# Reading an Antibody Interface, One Edit at a Time

The target is a nucleotidyltransferase domain-containing protein from Heliorestis convoluta, possibly just one domain of it. The binder is an antibody Fv with a heavy chain (HC) and a light chain (LC), each numbered sequentially from its first residue. Every structure and every binding effect described here was computed, and none was measured in a laboratory.

Target: MLPYEKDINKIRSQLIEKFNPIDIILFGSCAKKRVRRGSDIDLCIIISTKNKRETTMEMYLAIESDIDIDFVLFTPDEWLTYKEDLTTFAGLIHRTGVSILDRYSEI

Starting design, HC and LC: VH: EVQLVQSGAEVKKPGESLKISCKGSGYSFTDGFIGWVRQMPGKGLEWMGVILPGRSDTRYSPSFQGQVTISADKSISTAYLQWSSLKASDTAMYYCARNEEGDGIIRNPFAMAVWGKGTTVTVSS VL: QSVLTQPPSASGTPGQRVTISCSGSSSIIRRRSIYWYQQLPGTAPKLFIYRNNLRHSGVPDRFSGSKSGTSASLAISGLRSEDEADYYCAANLGGAQPWVFGTGTKVTVL

Folding the sequences together gives this model.
């Protein structure tokens, strides 16, 4: 069973419905399958926006979750520019995360 | 330095209108929320509502829905709390507060980390 | 009716451990993050604990937060006279009503 599988799929569905992101990338402890007590859900959201911080706050207000979430947002241009740069946070996420835009499941 | 500067104390009569202000400085005003909290004399803290100023996305506690208006003018980095007709029971301290500032990862999104000093509102005949 | 209930008061002598409870429904306490605020007399509240158990910058490590069952707790170990204040738990409920405060606890240092 994937860590927080039901919770993550509920969050994913809300993000798609309310924000229509280009991609949703699960990273951190859930992506490594090393969840501990008090672990949060780390999500990287690829989305077109002129103000990432405002969009991030809208996500926090709109997305219901029983588990704490940390959102990290990149625009498509930022993601394309940095995802292959291993010295950047985008590079780390790209290397260690898993896209869940389609589904978060073992199958 | 991130600061919230609230307008001065108000002494009003029942039935009068009032608009009090909360001016943010030291950060990008549209990048976080401003919340309003009431504290009646000798009582606890009461959440009134919040605004995300960029799109004027406003949420109210049920106890305050329809009782006050929360608004903002982002051109002057100022949020407002407004009554159309004050009651004696509106006598209280009113705080504004905002979430902690981040650098691209918003931490503590629901934590009220920066507070104004409060605005005292006295409503009496 | 308050969603988060706290004892109205708690007390201890210097050096003692004082624990403040925050009781609510299972849907809130178990499912939502709990925050704690200190309010010194005549001042605005200050954030002390966020996301259940993380200390805000500058908060002494003798303050700790935890949850168990339908209750959250703030513990003050090594009680000091400067800890005499009102303490409030809080939660974000999501949706249309993001925030609620607990009923508050006055801590007295004897």
């Amino acid at each position: 069973m994937l860590p927080y599988e039901k919770d993550i799929n509920k969050i994913r569905s809300q993000l798609i419905e309310k924000f229509n992101p280009i991609d949703i990338i699960l990273f951190g402890s859930c992506a490594k399958k090393r969840v501990r007590r008090g672990s949060d859900i780390d999500l990287c959201i690829i989305i077109s926006t002129k103000n990432k911080r405002e969009t991030t706050m809208e996500m926090y207000l709109a997305i219901e979750s029983d588990i704490d979430i940390d959102f990290v947002l990149f625009t498509p241009d930022e993601w394309l520019t940095y995802k292959e740069d291993l010295t950047t946070f985008a590079g780390l996420i790209h290397r260690t995360g898993v896209s869940i835009l389609d589904r978060y499941s073992e199958i | 330095e991130v600061q919230l500067v609230q307008s001065g104390a108000e002494v009003k009569k029942p039935g009068e209108s009032l608009k009090i202000s909360c001016k943010g400085s030291g950060y990008s005003f549209t990048d976080g929320f401003i919340g309003w909290v009431r504290q009646m004399p000798g009582k606890g803290l009461e959440w009134m509502g919040v605004i995300l100023p960029g799109r004027s996305d406003t949420r109210y506690s049920p106890s305050f829905q329809g009782q006050v208006t929360i608004s903002a003018d982002k051109s002057i980095s100022t949020a407002y709390l407004q009554w159309s007709s004050l009651k004696a029971s509106d006598t209280a301290m009113y705080y504004c507060a905002r979430n902690e500032e981040g650098d691209g990862i918003i931490r503590n999104p629901f934590a009220m980390a920066v507070w104004g000093k409060g605005t005292t509102v006295t409503v009496s005949s | 009716q308050s969603v988060l209930t706290q004892p109205p008061s708690a007390s201890g002598t210097p050096g003692q451990r004082v624990t403040i409870s925050c009781s609510g429904s299972s849907s809130i306490i178990r499912r939502r993050s709990i925050y704690w605020y200190q309010q010194l007399p005549g001042t605005a509240p200050k954030l002390f604990i966020y996301r259940n158990n993380l200390r805000h910058s500058g908060v002494p490590d003798r303050f700790s937060g935890s949850k168990s069952g339908t209750s959250a707790s703030l513990a003050i170990s090594g009680l000091r006279s400067e800890d005499e204040a009102d303490y409030y738990c809080a939660a974000n409920l999501g949706g249309a009503q993001p925030w609620v405060f607990g009923t508050g606890t006055k801590v007295t240092v004897l």

The starting design sits across a helical stretch of the target and a neighboring acidic patch. On the helical side, HC F33 and HC L52 rest on target M57, with L52 also reaching E58 and L61. HC P109 and HC F110 cover target Y60, and HC I105 meets V72 and F89. On the acidic side, LC R51 forms salt bridges with target D40 and D70, LC S33 hydrogen-bonds to D68, and LC R31 lies against D66. One awkward spot is HC D57, a negative residue close to the target's negative E58.

Each trial below applies its edits to the incumbent, the best design so far.

## Trial 1: HC 52, HC 55 and LC 51

The edits are L to I at position 52 and R to Y at position 55 in HC, and R to S at position 51 in LC. HC L52 packs against target M57, E58 and L61, HC R55 makes a backbone hydrogen bond to E54, and LC R51 holds D40 and D70 through salt bridges.

Bottom line on L52I, R55Y and R51S together: far poorer predicted binding. The incumbent stays. The model settles on no reliable placement for this variant, so its new contacts can't be read. One plausible factor is that serine has no charge to offer the two aspartates, but the edits were not tested apart.

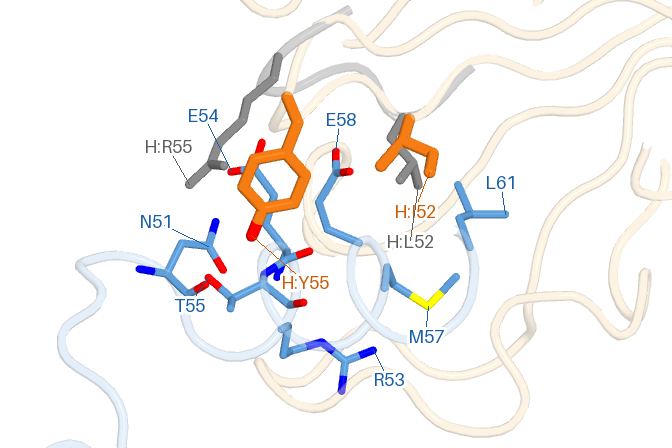
HC R55Y and L52I laid onto the earlier design's pose, with the old side chains gray, the new ones orange and target residues, including E54, M57, E58 and L61, blue. The close-ups each come from a single predicted structure, whose polar contacts are dashed; only those that persist from model to model count as bonds in the text.

## Trial 2: HC 111 and LC 99

Here A becomes I at position 111 in HC, and W becomes G at position 99 in LC. Neither original residue keeps a steady contact with the target.

In the event of A111I with W99G, affinity for the target will probably decrease, and the incumbent is kept. The variant's pose is again uncertain. With no direct contacts to lose at either position, the interface doesn't explain the result.

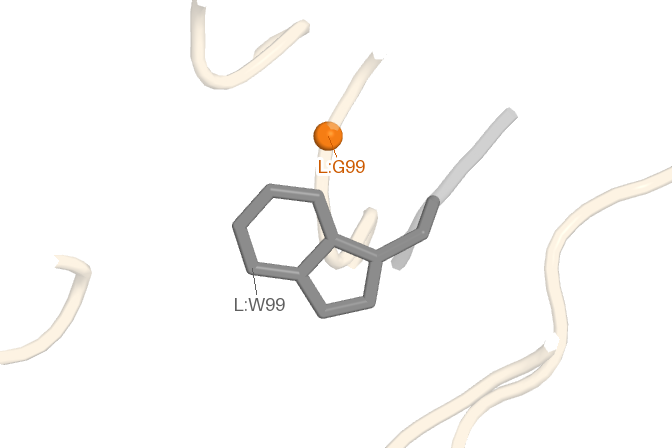
LC W99G, with no target residue close enough to be drawn.

## Trial 3: LC 33 and LC 95

Both edits are in LC: S to R at position 33 and G to P at position 95. S33 hydrogen-bonds to target D68, while G95 only grazes L61 and E64.

The S33R and G95P variant, set against the incumbent, is predicted to be a far stronger binder of the target. It becomes the new incumbent. R33 now forms salt bridges with D40, D68 and D70, and its backbone hydrogen-bonds to D68. P95 rests against L61, A62, I63 and E64. A positive side chain among aspartates probably helps, though the proline may share the credit.

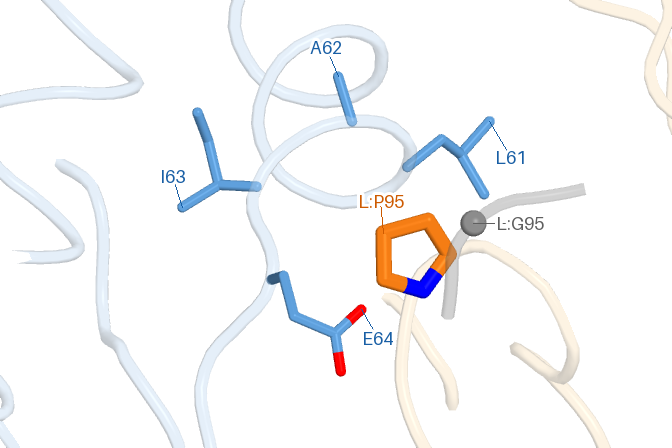
LC G95P beside target residues L61, A62, I63 and E64.

## Trial 4: HC 102 and HC 105

In HC, G changes to S at position 102 and I to T at position 105. G102 makes a backbone hydrogen bond to target R53, and I105 packs on V72 and F89.

It is through G102S and I105T that the binder is modified, and its predicted affinity for the target holds roughly steady. The incumbent stays. S102 and T105 have only slight contact with R53, and the greasy contact with V72 and F89 is gone. A new salt bridge from HC E101 to R53 may offset that loss.

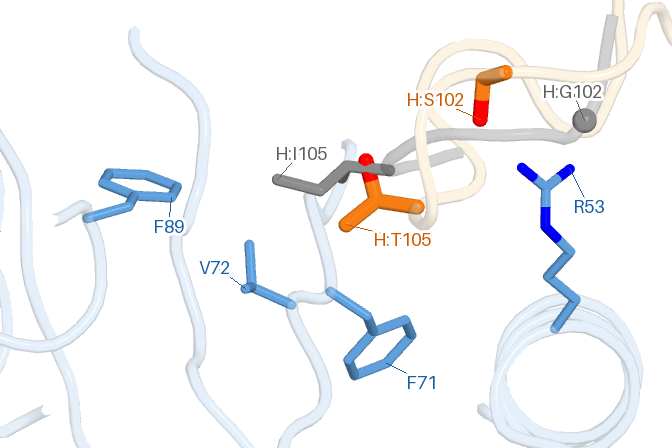
HC I105T and G102S near target residues R53, F71, V72 and F89.

## Trial 5: HC 52 and LC 30

Position 52 in HC returns, this time as L to N, alongside R to E at position 30 in LC. L52 packs on target M57, E58 and L61. LC R30 has no steady target contact.

Status of L52N with R30E: predicted affinity improved over the incumbent, so both edits are carried forward. N52 keeps only M57, and HC R55 gives up its backbone hydrogen bond to E54. In return, HC F33 spreads onto Y60 and L61, and LC E30 forms a salt bridge with target R37. That pairing of opposite charges is a likely contributor, although the trial can't separate the two edits.

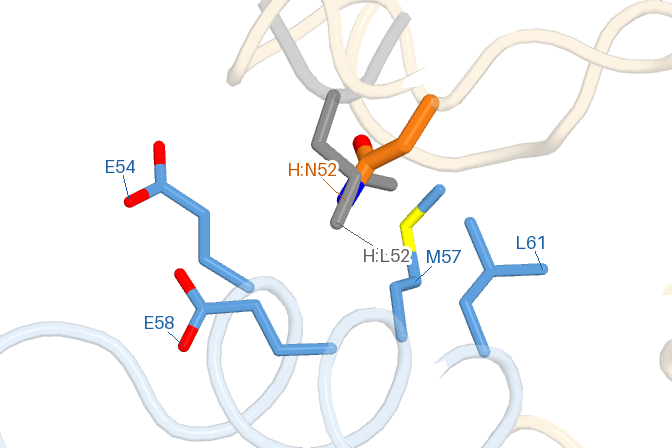
HC L52N near target residues E54, M57, E58 and L61.

## Trial 6: HC 55 and HC 104

The HC edits are R to Q at position 55 and G to T at position 104. In the incumbent, R55 forms salt bridges with target E54 and E58, and G104 lightly touches R53.

Predicted binding by the R55Q and G104T variant resembles that of the incumbent, which remains in place. Q55 still lies against E58 but has no charge with which to form a salt bridge. T104 makes only slight contact with K52 and R53. HC N52 loses M57, while HC T30 gains E54 and HC P109 gains M57. These small gains may balance the losses.

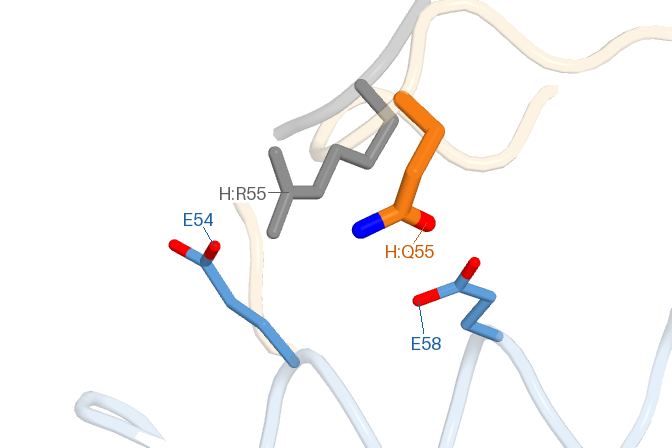
HC R55Q beside target residues E54 and E58.

## Trial 7: HC 33, HC 104 and LC 96

F becomes H at position 33 and G becomes D at position 104 in HC, while A becomes G at position 96 in LC. F33 packs on target M57, Y60 and L61. G104 and LC A96 make only slight contact, with R53 and E64 respectively.

Bottom line on F33H, G104D and A96G: far poorer predicted binding, and no change of incumbent. No dependable pose emerges to show what the new residues do. Histidine is more polar than phenylalanine, which may suit this largely greasy pocket less well, but the other edits could also matter.

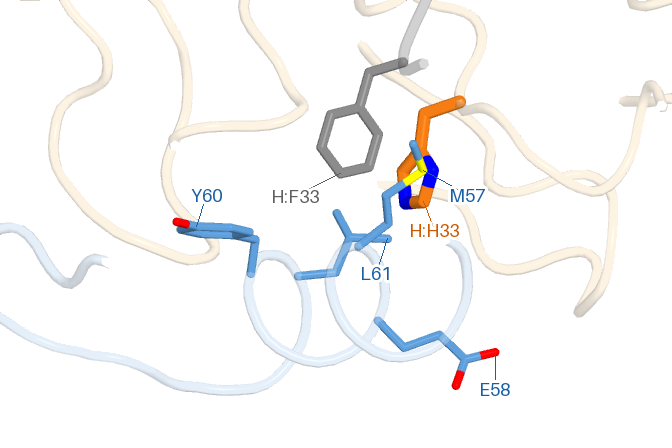
HC F33H near target residues M57, E58, Y60 and L61.

## Trial 8: HC 33 and LC 32

Now F turns to L at HC position 33, and R to Y at LC position 32. F33 has the same M57, Y60 and L61 contacts as before. The side chain of LC R32 hydrogen-bonds to the backbone of target S65 and packs on D66.

In the event of F33L plus R32Y, affinity for the target will probably decrease by a large margin. The incumbent stands. The computed placement is too uncertain to read contacts from. Leucine is greasy but lacks an aromatic ring, and tyrosine lacks arginine's charge beside D66; either change could contribute.

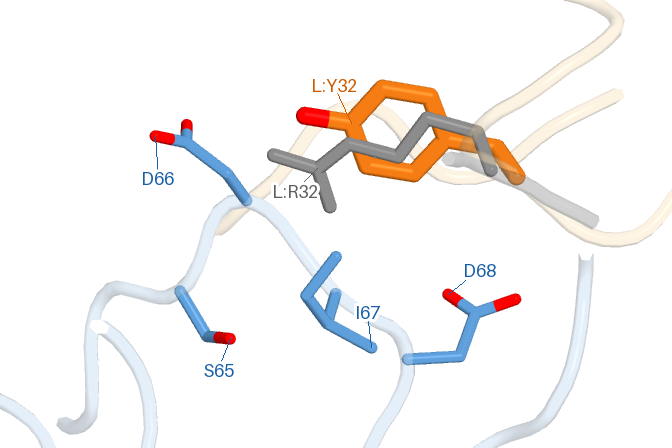
LC R32Y near target residues S65, D66, I67 and D68.

## Trial 9: HC 32 and LC 33

The edits are G to V at HC position 32 and R to V at LC position 33. G32 lightly touches target M57. LC R33 forms salt bridges with D40 and D70, packs on D68 and hydrogen-bonds to it through its backbone.

The G32V and R33V variant, set against the incumbent, is predicted to be a far weaker binder of the target, so neither edit is kept. V33 retains the D68 contacts but, being uncharged, can't form salt bridges with D40 and D70. LC R32 picks up a salt bridge with D68, apparently not enough to compensate. V32 still only touches M57.

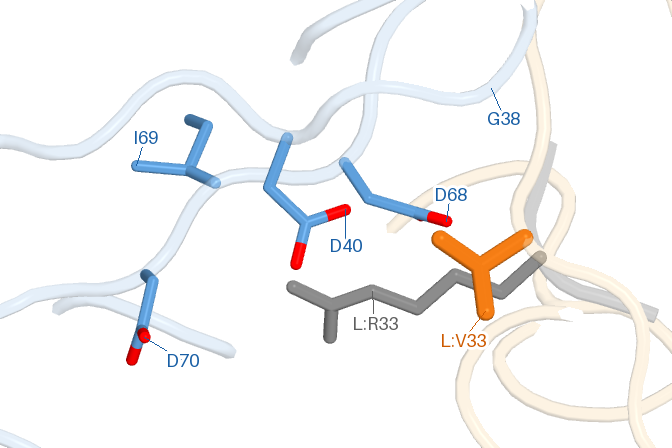
LC R33V near target residues G38, D40, D68, I69 and D70.

## Trial 10: HC 59 and HC 102

In HC, R goes to W at position 59 and G to Q at position 102. The side chain of R59 hydrogen-bonds to the backbone of target L61 and packs on that residue. G102 lightly touches R53.

It is through R59W and G102Q that the binder is modified, and its predicted affinity for the target falls sharply. The incumbent is unchanged. W59 still packs on L61 but loses the hydrogen bond, and Q102 has no steady contact. Nearby, F33 loses Y60, N52 loses M57, and R55 loses its salt bridge with E54. Losing that polar link at position 59 is one possible cause.

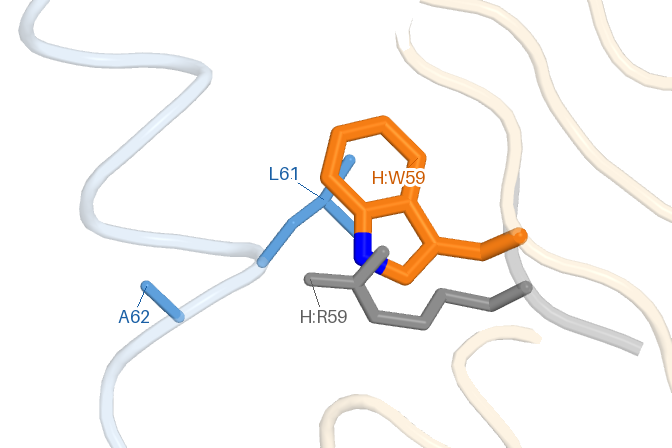
HC R59W beside target residues L61 and A62.

## Trial 11: HC 110, LC 51 and LC 96

HC position 110 goes from F to E, LC position 51 from R to G, and LC position 96 from A to N. F110 packs on target Y60, LC R51 forms salt bridges with D40 and D70, and LC A96 grazes E64.

Status of F110E, R51G and A96N: predicted affinity greatly diminished versus the incumbent, which is retained. The new contacts remain unknown, for want of a trustworthy pose. Glutamate puts a charge where an aromatic ring met Y60, and glycine removes a positive charge facing two aspartates. Both are plausible problems, but neither was isolated.

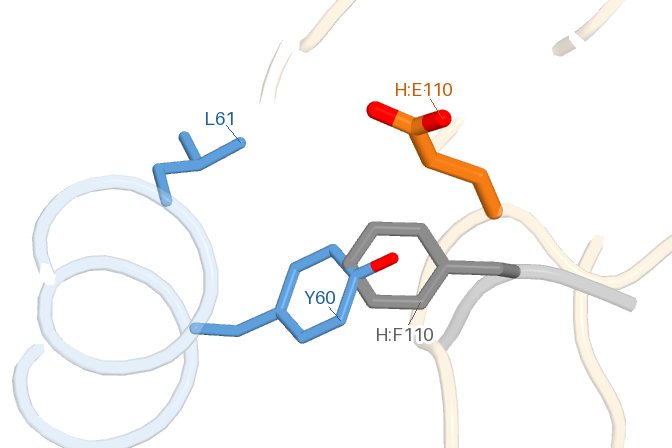
HC F110E near target residues Y60 and L61.

## Trial 12: LC 31 and LC 33

Two neighboring LC arginines change: R to W at position 31 and R to H at position 33. R31 forms a salt bridge with target D7 and packs on D66 and I67. R33 plays its usual part with D40, D68 and D70.

Predicted binding by the R31W and R33H variant trails that of the incumbent by a wide margin, and the incumbent stays. W31 packs on Y4, R37 and I67, but can't form a salt bridge with D7. H33 keeps only a hydrogen bond to D40. Weaker charge pairing with the acidic patch is the likeliest reason, even though LC R32 gains a salt bridge with D68.

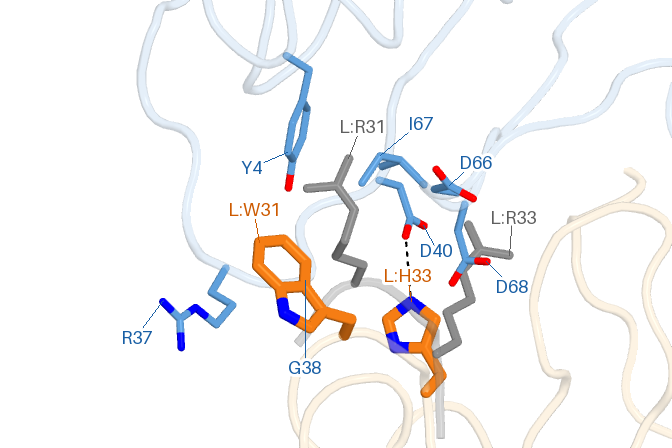
LC R31W and R33H near target residues including Y4, R37, D40, D66 and D68.

## Trial 13: HC 57, HC 106 and LC 96

The edits are D to S at position 57 and I to L at position 106 in HC, with A to K at position 96 in LC. D57 now only grazes target L61. I106 packs on R53, T56, M57 and Y60, with a backbone hydrogen bond to Y60. LC A96 grazes E64.

Bottom line on D57S, I106L and A96K: improved predicted binding, and a new incumbent carrying all of them. S57 hydrogen-bonds to E58, as does HC N52. L106 keeps most of its contacts but loses M57, and K96 still only grazes E64. Replacing a negative residue near E58 with a neutral, polar one may help, though the edits came as a set.

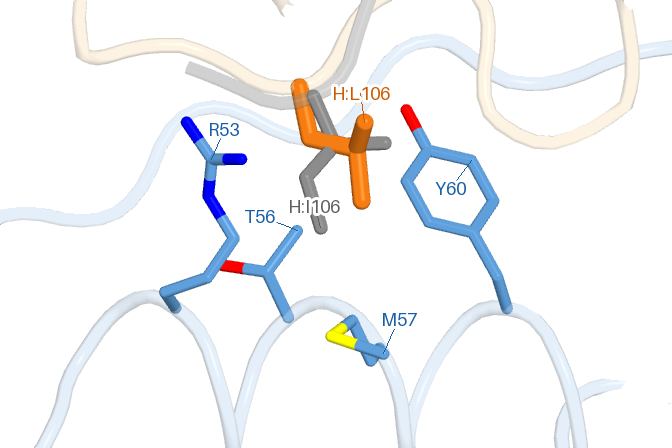
HC I106L near target residues R53, T56, M57 and Y60.

## Trial 14: HC 32, HC 57 and HC 109

Three HC positions change: G to N at 32, S to G at 57 and P to Q at 109. G32 grazes target M57, S57 hydrogen-bonds to E58, and P109 packs on Y60.

In the event of G32N, S57G and P109Q, affinity for the target will probably decrease greatly, leaving the incumbent in place. N32 gains a hydrogen bond to R53. However, G57 has no side chain to hydrogen-bond with E58, and Q109 no longer holds Y60. Those losses may outweigh the gain.

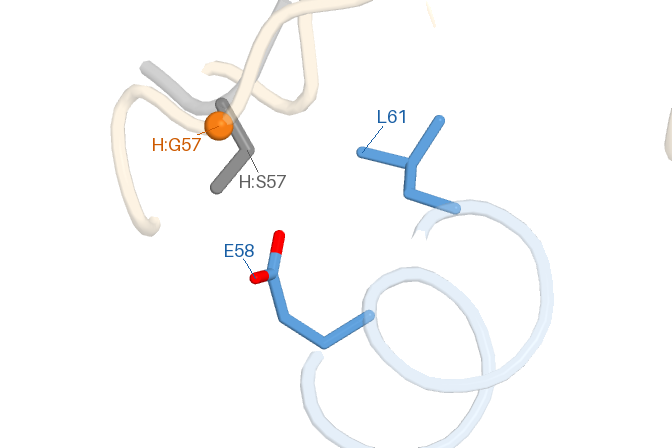
HC S57G beside target residues E58 and L61.

## Trial 15: HC 100 and LC 56

E changes to R at HC position 100, and H to P at LC position 56. Neither original residue has a steady target contact.

The E100R and H56P variant, set against the incumbent, is predicted to be a weaker binder of the target, and the incumbent holds. The new residues don't touch the target steadily either. Elsewhere, HC D31 loses its backbone hydrogen bond to R53, F33 loses Y60 and I105 loses V72, while F110 gains L61. Why these distant edits would cause such shifts is not clear from the contacts.

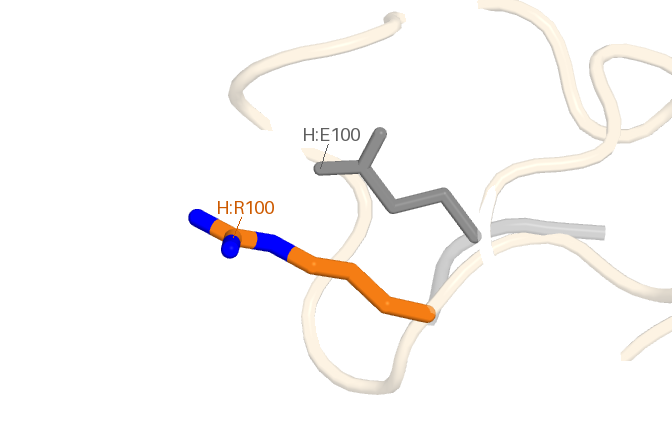
HC E100R, with no target residue close enough to be drawn.

## Trial 16: HC 31, HC 33 and LC 32

The edits are D to L at position 31 and F to Y at position 33 in HC, and R to Q at position 32 in LC. D31 packs on target R53 and makes a backbone hydrogen bond to it. F33 packs on M57, Y60 and L61, while the side chain of LC R32 hydrogen-bonds to the S65 backbone and packs on D66.

It is through D31L, F33Y and R32Q that the binder is modified, and its predicted affinity for the target falls steeply. The incumbent is retained. With no reliable pose, the new contacts are unknown. The set removes a negative charge near R53 and a positive one near D66, which may hurt, but the share due to each edit is unknown.

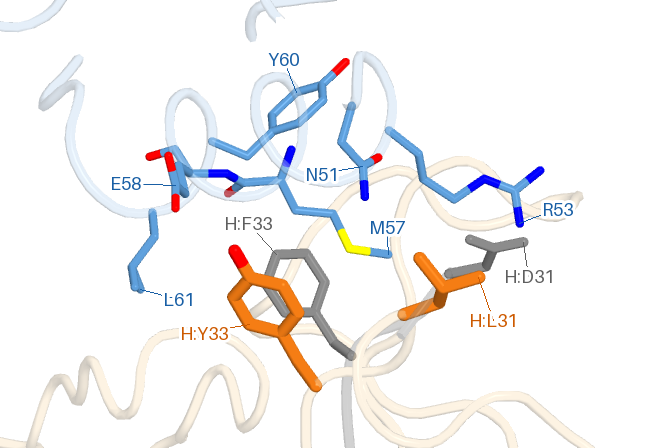
HC F33Y and D31L near target residues including N51, R53, M57, Y60 and L61.

## The final design

The overall best is the design from Trial 13, predicted to bind far better than the start. It carries L52N, D57S and I106L in HC, and R30E, S33R, G95P and A96K in LC.

Final design, HC and LC: VH: EVQLVQSGAEVKKPGESLKISCKGSGYSFTDGFIGWVRQMPGKGLEWMGVINPGRSSTRYSPSFQGQVTISADKSISTAYLQWSSLKASDTAMYYCARNEEGDGILRNPFAMAVWGKGTTVTVSS VL: QSVLTQPPSASGTPGQRVTISCSGSSSIIERRRIYWYQQLPGTAPKLFIYRNNLRHSGVPDRFSGSKSGTSASLAISGLRSEDEADYYCAANLGPKQPWVFGTGTKVTVL

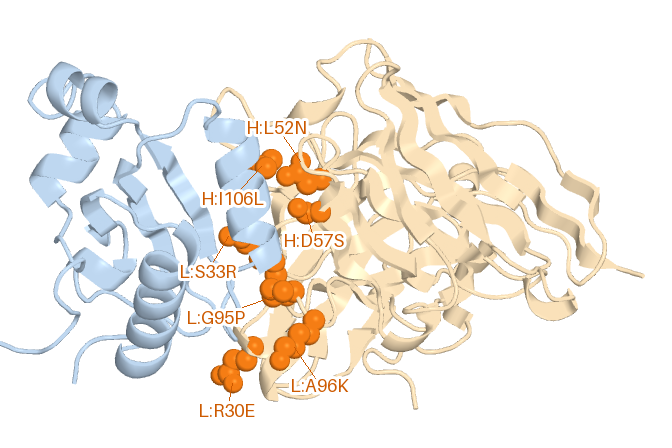
The whole final complex, with the target pale blue, the binder pale orange and the side chains that differ from the start shown as orange spheres.

## What this target wants from a binder

The predictions favor positive side chains facing the acidic patch. LC R31, R32, R33 and R51 meet target D7, D40, D66, D68 and D70, and every set of edits that replaced one of these arginines fared far worse. The evidence is most readable at LC 33, where arginine arrived with a large gain and both valine and histidine came with large losses. The exception to the positive rule is LC 30, where glutamate suits target R37.

Against the helix, the predictions favor phenylalanine at HC 33, over M57, Y60 and L61. Histidine, leucine and tyrosine there all belonged to sets that did far worse, though never alone. HC P109 and F110 cover Y60, and polar or charged replacements came with large losses. HC R59 seems worth keeping for its link to L61.

Near target E58, small polar residues look suitable: asparagine at HC 52 and serine at HC 57. Some positions appear more forgiving. Glutamine at HC 55 and threonine at HC 105 left the prediction about level, each alongside another edit.

What to avoid, then, is stripping positive charge from the acidic patch, placing polar or charged groups over Y60, and assuming that residues without target contacts are free to change. Trials 2 and 15 both argue against that last idea, for reasons the contacts do not show.